The target was 5-carboxymethyl-2-hydroxymuconate isomerase from Pseudomonadota.

Target sequence: MPHLTLEYTRNLAGFVPAHALAAVNEAMFDSGLFSEPDIKSRAIGLDCFQVGVRPGKRGFIHVRVAMLAGRSSDERQQLAEAVLAALNTTVNGEKGMDIQLSVETVDLDRPSYAKAVIHG

Starting nanobody, numbered sequentially along the chain: ELQLVESGGGLVQAGGSLTVSCAASGRALSEFAMGWSRQAPGKERELVAVILPSGSTYYADTVKGRFTISRDNAKNTLYLQMNSLKPEDTAMYYCAAFEFGPDGYTYWGQGTQVTVSG

The two are predicted to dock like this:
């Protein structure tokens, strides 16, 4: 752990998920909260999505960072802000489109989290 | 209320350097993630640099290694040092303060024009 999930609407022309994942992983590492190899991130493109109830060209990218419980509210806020800032540098605007970016952290329950490493 | 005023833009030769500044009033810059966005004619606004309250910085790939964001909390001023300027850096440069939270509000300055010739 941690596990970072980036969901994005597939209507974001020019968005390269791999570049976004690299940027957010750098922010995760720079936070000092995690060992480098433990940071695992993935991107999920969404074909079926809806933003609000009015017509318009709209899209979003939402990041969820799951990490073991025990971090303070300030640490969680600072991490979410850092990840959002890094993500934002990878997203260019598009003509006539509103793009919303958001990040949240969620606590993983320590007693129910299991991990193994297979060394090559 | 937070107000942001940019200055320092101008005409500069390709390969040259320029520093733009953003003076803040009403609230302390240290309360915000601060950034510089730019908008070239016919293009969308691009966030090129961010500095967090912690001091951590993030840059767009297009400027990484050439631009440096910094702030002086005593003067309540944000800076962008731009080196090795290219004609592609020609844009209106906007100071931004990001108030993170559920509403995602951003305070913007009026912008300062940077023109890179040659």
């Amino acid at each position: 752990m941690p596990h970072l999930t980036l969901e994005y609407t597939r209507n974001l022309a020019g968005f390269v998920p791999a570049h976004a994942l690299a940027a957010v992983n750098e922010a995760m590492f720079d936070s000092g909260l995690f060992s480098e190899p433990d940071i695992k991130s993935r991107a999920i493109g969404l074909d079926c999505f809806q933003v609000g109830v009015r017509p318009g060209k709209r899209g979003f990218i939402h990041v969820r960072v799951a990490m073991l419980a025990g971090r303070s509210s300030d640490e969680r806020q600072q991490l979410a802000e850092a990840v959002l800032a890094a993500l934002n540098t990878t997203v260019n605007g598009e003509k006539g489109m509103d793009i919303q970016l958001s990040v949240e952290t969620v606590d993983l329950d320590r007693p129910s989290y299991a991990k193994a490493v297979i060394h090559g | 209320e937070l107000q942001l005023v940019e200055s320092g833009g101008g005409l500069v030769q390709a390969g040259g350097s320029l520093t733009v500044s953003c003076a803040a009033s009403g609230r302390a810059l240290s309360e915000f993630a601060m950034g510089w966005s730019r908008q070239a004619p016919g293009k969308e606004r691009e966030l090129v640099a961010v500095i967090l309250p912690s001091g951590s910085t993030y840059y767009a790939d297009t400027v990484k290694g050439r631009f440096t964001i910094s702030r002086d909390n005593a003067k309540n001023t944000l800076y962008l040092q731009m080196n090795s300027l290219k004609p592609e850096d020609t844009a209106m440069y906007y100071c931004a303060a990001f108030e993170f939270g559920p509403d995602g509000y951003t305070y913007w300055g009026q912008g300062t024009q940077v023109t890179v010739s040659g």

All structures and changes in binding were computed predictions, and none was measured in the lab.

The first trial was L52D/F100K, in the binder's CDR2 and CDR3. Owing to this pair, the predicted complex weakened greatly. Binder L52 had rested on target A82, and F100 on target E81 and L84, all in a helix, but the variant could not be placed reliably. Burying two new charges against largely nonpolar surface was a plausible cause, although the lysine might have looked like a partner for E81. The starting design remained the incumbent.

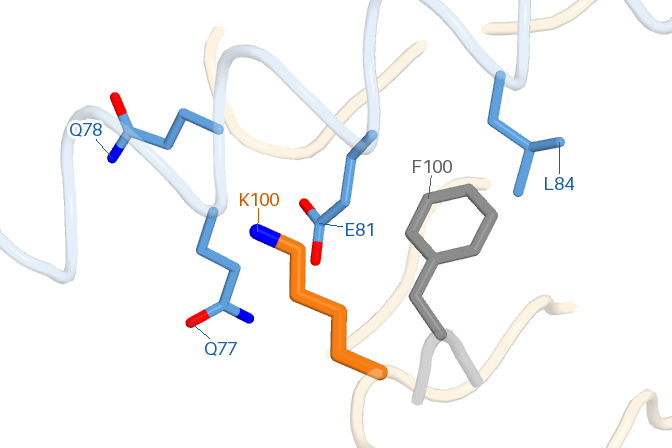
F100K overlaid on the starting pose near target Q77, Q78, E81 and L84, with the old side chain gray, the new one orange and target residues blue. Throughout, dashed lines are the polar contacts of just the one model drawn; the text goes by what most predictions agree on, which may be fewer bonds.

Per the model, P53R in CDR2 probably enhanced recognition of the target, and by a wide margin. The proline had made no consistent contact, whereas the arginine formed a salt bridge with target E81. Its long side chain apparently delivered a positive charge to the carboxylate without sacrificing any of the binder's hydrophobic residues. This variant became the incumbent.

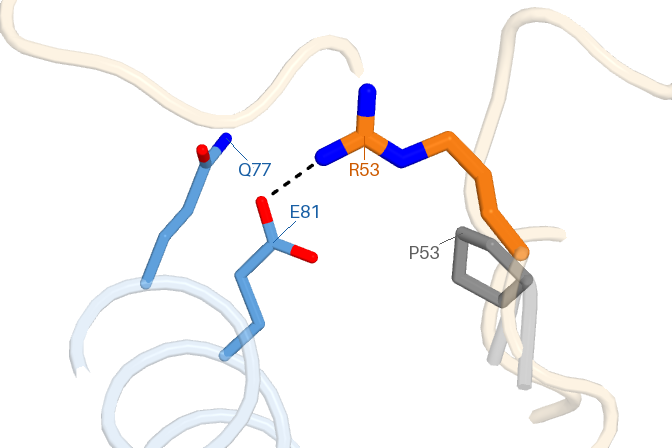
P53R with target Q77 and E81.

Next came S54H/Y58V, both in CDR2. The predicted verdict was a gain. Binder S54 had lacked a steady partner, and the histidine now lay against target Q78. Binder Y58 had spread across target A27, A82, A85 and A86, while the smaller valine kept only A85 and A86. In the framework, L47 picked up target T89 and E44 stopped packing against target K95. The histidine may have extended the interface, and a compact aliphatic group may have suited the alanines, but their shares could not be separated. Both changes were carried forward.

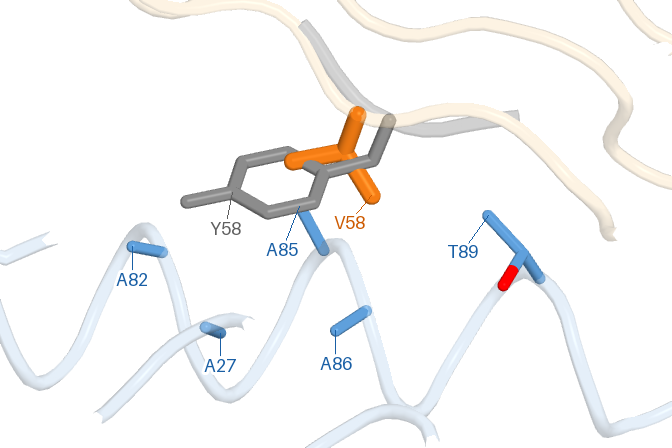
Y58V with target A27, A82, A85, A86 and T89.

Computationally, the binder carrying V58M/F100K bound far less favorably than the incumbent. No dependable pose remained once the valine on target A85 and A86 and the ring on target E81 and L84 were replaced. F100K had now appeared in two heavy losses, which made it the natural suspect, though the longer methionine might also have fitted poorly.

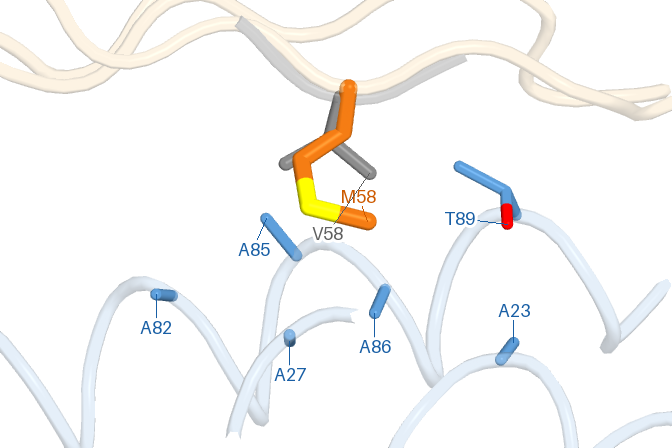
V58M overlaid on the incumbent's pose, with target A23, A27, A82, A85, A86 and T89.

The predicted affinity of V58D/F100N, set against the incumbent, came out far behind. The same two hydrophobic contacts were exchanged for polar groups, and the binder's placement became uncertain. Target A85 and A86 offered only methyl side chains, which presumably could not repay an aspartate for shedding its water. Asparagine also lacked the broad face that F100 had presented to target L84.

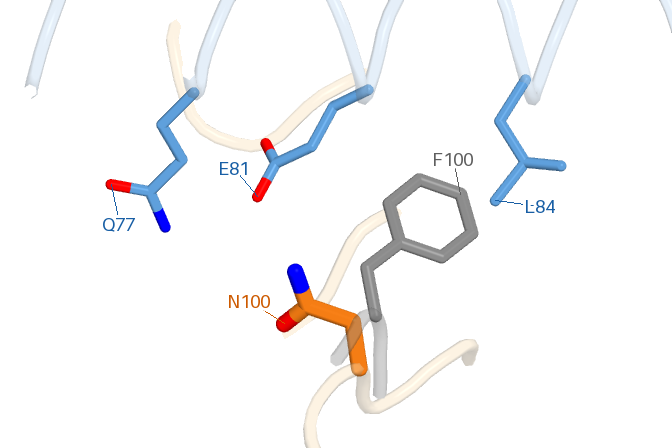
F100N overlaid on the incumbent's pose, with target Q77, E81 and L84.

Owing to F100A alone, the modelled complex weakened sharply. The phenylalanine had covered target E81 and L84, and the alanine held no lasting contact with anything on the target. Because this change added no charge and came by itself, it showed that removing the ring was enough for a large predicted loss. The ring probably anchored CDR3 against the leucine and the aliphatic stem of the glutamate.

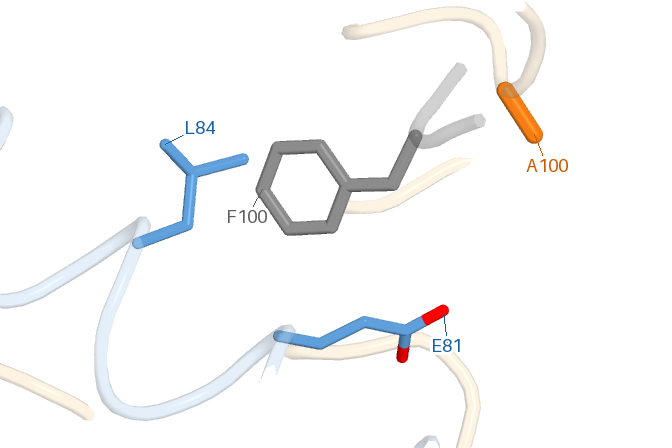
F100A with target E81 and L84.

Per the model, V58D/F98S probably impaired recognition severely. Binder V58 had sat on target A85 and A86, while F98 in CDR3 had only grazed target N88, and the variant had no convincing pose. An aspartate facing the alanines was again a likely liability. F98 may also have supported the shape of its own loop, a job a small polar serine would do poorly.

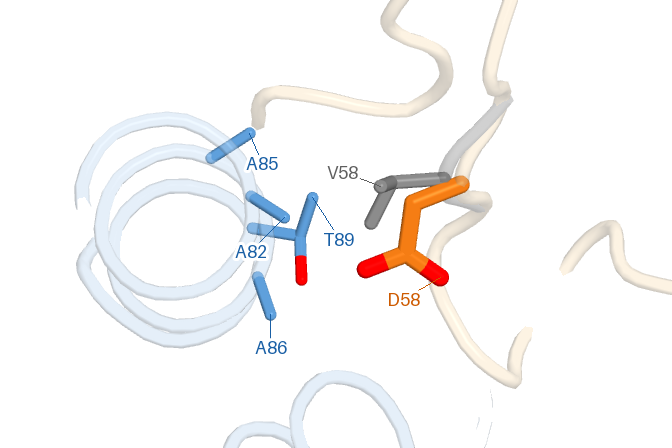
V58D overlaid on the incumbent's pose, with target A82, A85, A86 and T89.

H54A/V58Y was assessed next, and the computed verdict was a loss. Alanine at binder position 54 scarcely reached target Q78, while the restored tyrosine lay over target A27, A82 and A86. This nearly reversed the earlier S54H/Y58V step and agreed with it: the tyrosine's wider footprint did not make this pair the equal of histidine and valine. Which position mattered more remained open.

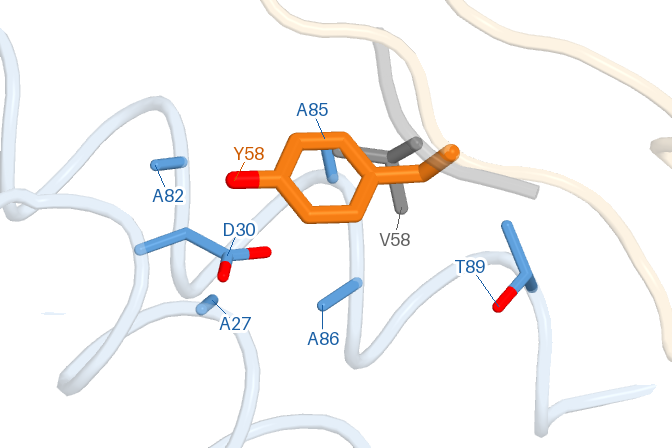
V58Y with target A27, D30, A82, A85, A86 and T89.

For Y59G/F100R, the expected affinity fell far short of the incumbent's. Binder Y59 in CDR2 had only brushed target T89, whereas F100 had leaned on target E81 and L84, and the variant could not be positioned with confidence. Arginine had helped at position 53, but here it displaced an important ring, which could account for the loss. Glycine may additionally have loosened the binder's backbone.

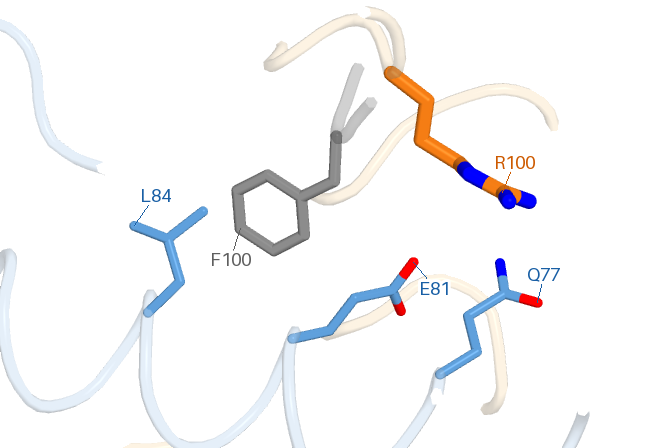
F100R with target Q77, E81 and L84.

With H54T/F98H, the predicted complex became much weaker. Threonine still met target Q78, as the histidine had. Binder position 98 traded a marginal contact with target N88 for one with L84, and framework L47 lost its contact with target T89. These modest shifts did not explain so large a drop. One possibility was that F98 helped organize the binding face from within.

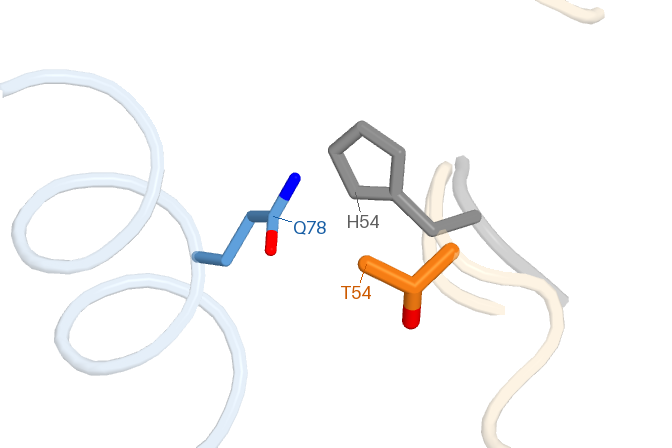
H54T with target Q78.

According to the model, L52N/H54I probably left recognition far poorer. The incumbent had set L52 against target A82 and H54 against target Q78, but no trustworthy arrangement emerged for the variant. The changes put a polar amide opposite a methyl group and a hydrocarbon opposite a glutamine, and either could have unsettled CDR2.

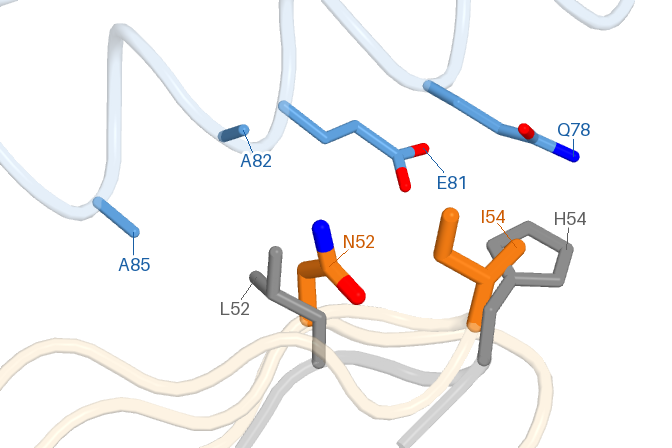
L52N/H54I with target Q78, E81, A82 and A85.

The following trial was V50K/F100N, and the predicted verdict was a heavy loss. Binder V50 in CDR2 had nestled against target A85, next to the E81 and L84 surface under F100, and the variant found no reliable pose. Lysine probably brought too much length and charge to that spot, but losing the ring could have sufficed, so this said little about position 50 alone.

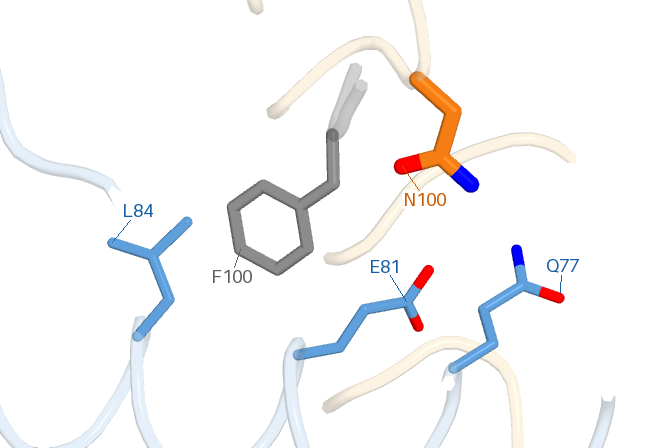
F100N overlaid on the incumbent's pose, with target Q77, E81 and L84.

In the computation, the binder carrying L52D/F100Y bound much less favorably than the incumbent. Its placement was too uncertain to show what became of the contacts with target A82, E81 and L84. Tyrosine preserved an aromatic ring at position 100, while aspartate put a negative charge against A82 and close to E81. Chemistry pointed to L52D, although the pair did not isolate it.

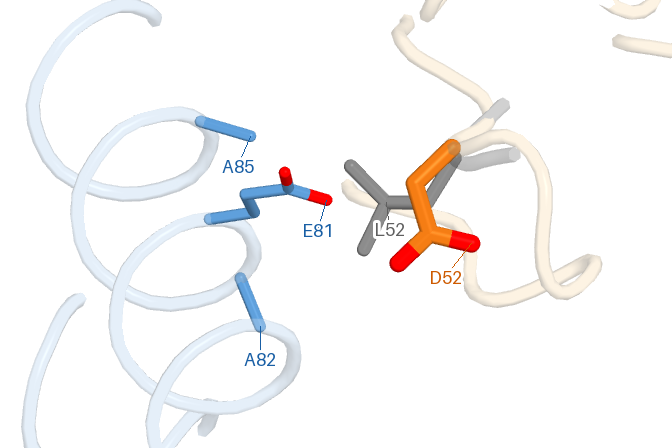
L52D overlaid on the incumbent's pose, with target E81, A82 and A85.

The modelled affinity of V50Y/F98Y came out far behind that of the incumbent. Binder V50 had contacted target A85 and F98 had skimmed target N88, but the variant gave no credible complex. A tyrosine may simply have been too large for the space the valine filled. The added hydroxyl at position 98 could not be cleared of blame either.

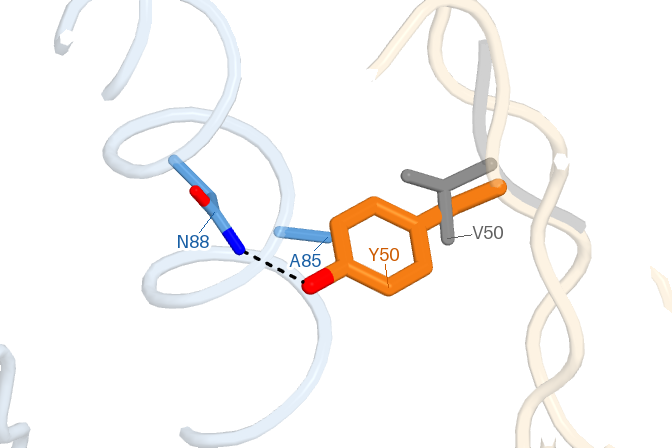
V50Y with target A85 and N88.

Owing to S56A/F100Y, the predicted complex strengthened. Binder Y100 kept the ring's contacts with target E81 and L84 and added A85, while position 56 in CDR2 had no steady partner as either serine or alanine. Broader aromatic packing along the helix was the visible explanation, though an indirect benefit from S56A remained possible. The result also made L52D the likelier culprit in L52D/F100Y. Both changes joined the incumbent.

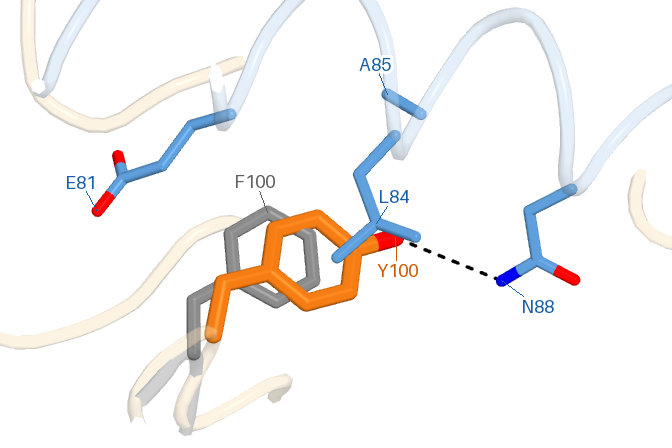
F100Y with target E81, L84, A85 and N88.

Per the model, R53Y/Y59S probably impaired recognition greatly. Tyrosine at binder position 53 still touched target E81, but the salt bridge was gone. Position 59 stayed at the fringe of target T89. Together with the gain from P53R alone, this suggested that position 53 needed charge pairing more than bulk, although Y59S may have carried its own cost.

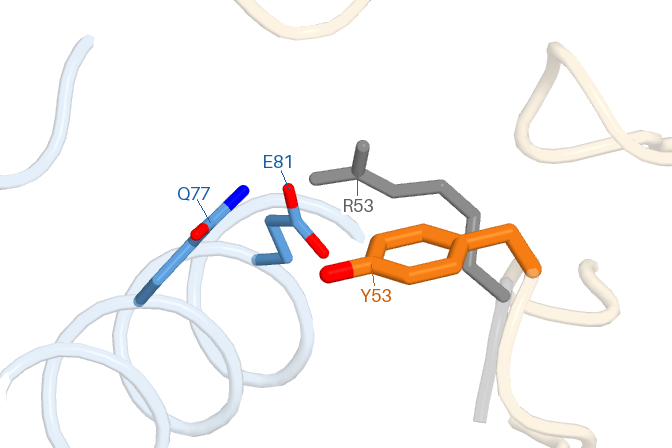
R53Y with target Q77 and E81.

L52D/R53S was then evaluated. The computed verdict was a large loss. In the incumbent, L52 lay against target E81 and A82 while R53 paired with E81, and without them no pose could be trusted. The changes removed the glutamate's positive partner and placed another carboxylate beside it, plausibly turning attraction into repulsion.

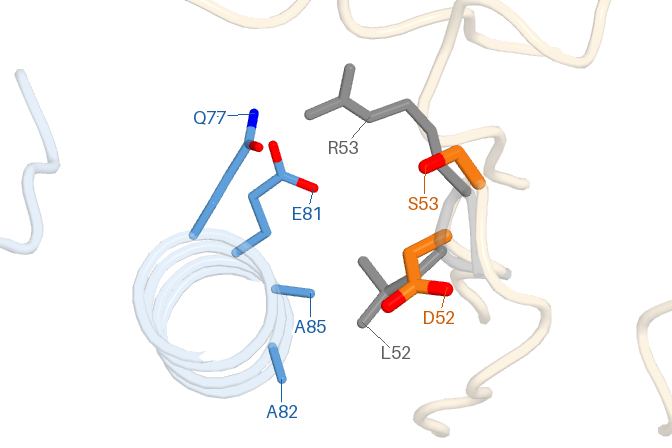
L52D/R53S overlaid on the incumbent's pose, with target Q77, E81, A82 and A85.

Computationally, the binder carrying H54R/Y105K bound very unfavorably compared with the incumbent. Arginine kept the histidine's contact with target Q78, and position 105 in CDR3 had no consistent target contact before or after. The contacts therefore did not explain the result. Y105 may have helped hold CDR3 in shape, but that was conjecture.

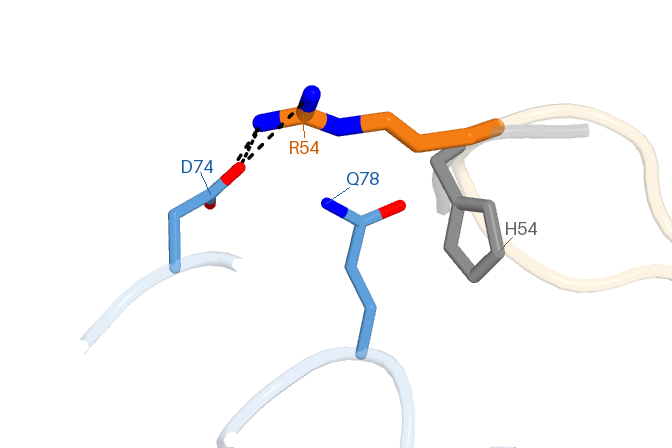
H54R with target D74 and Q78.

The best design overall was the one reached with S56A/F100Y. It carried P53R/S54H/S56A/Y58V/F100Y relative to the start and was predicted to bind far better, with a confidently modelled interface.

Final sequence: ELQLVESGGGLVQAGGSLTVSCAASGRALSEFAMGWSRQAPGKERELVAVILRHGATVYADTVKGRFTISRDNAKNTLYLQMNSLKPEDTAMYYCAAFEYGPDGYTYWGQGTQVTVSG

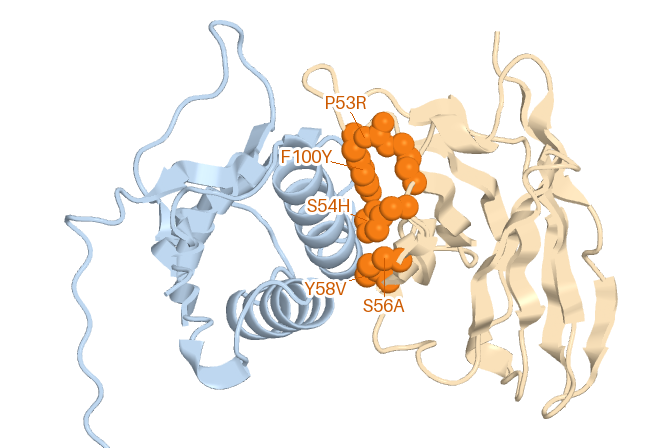
The whole final complex, with the target pale blue, the binder pale orange and the side chains that differ from the start as orange spheres.

The predictions favored a binder that covered the target's helical surface from Q78 to T89 with nonpolar side chains and supplied a well-placed positive charge. The firmest evidence, from single changes, was for an arginine at binder position 53 to pair with target E81 and an aromatic ring at position 100 over target E81 and L84. In the best design that ring was a tyrosine that also reached A85. Around these, the favored binder residues were aliphatic: V50 on target A85, L52 on target E81 and A82, and V58 on target A85 and A86. Binder H54 added a contact with target Q78. These preferences came only from paired changes and were less certain.

The framework completed the final interface, with L47 on target N88 and T89, E44 on the target loop at G93 and E94, and K64 in a salt bridge with target E26, though none of these was varied. The predictions disfavored variants that put charged or polar groups at binder positions 50, 52 or 58, added bulk at 50, or gave up the charge at 53 or the ring at 100. They also argued for caution with binder Y59, F98 and Y105, which made little or no contact with the target, yet every pair that changed one of them fared far worse.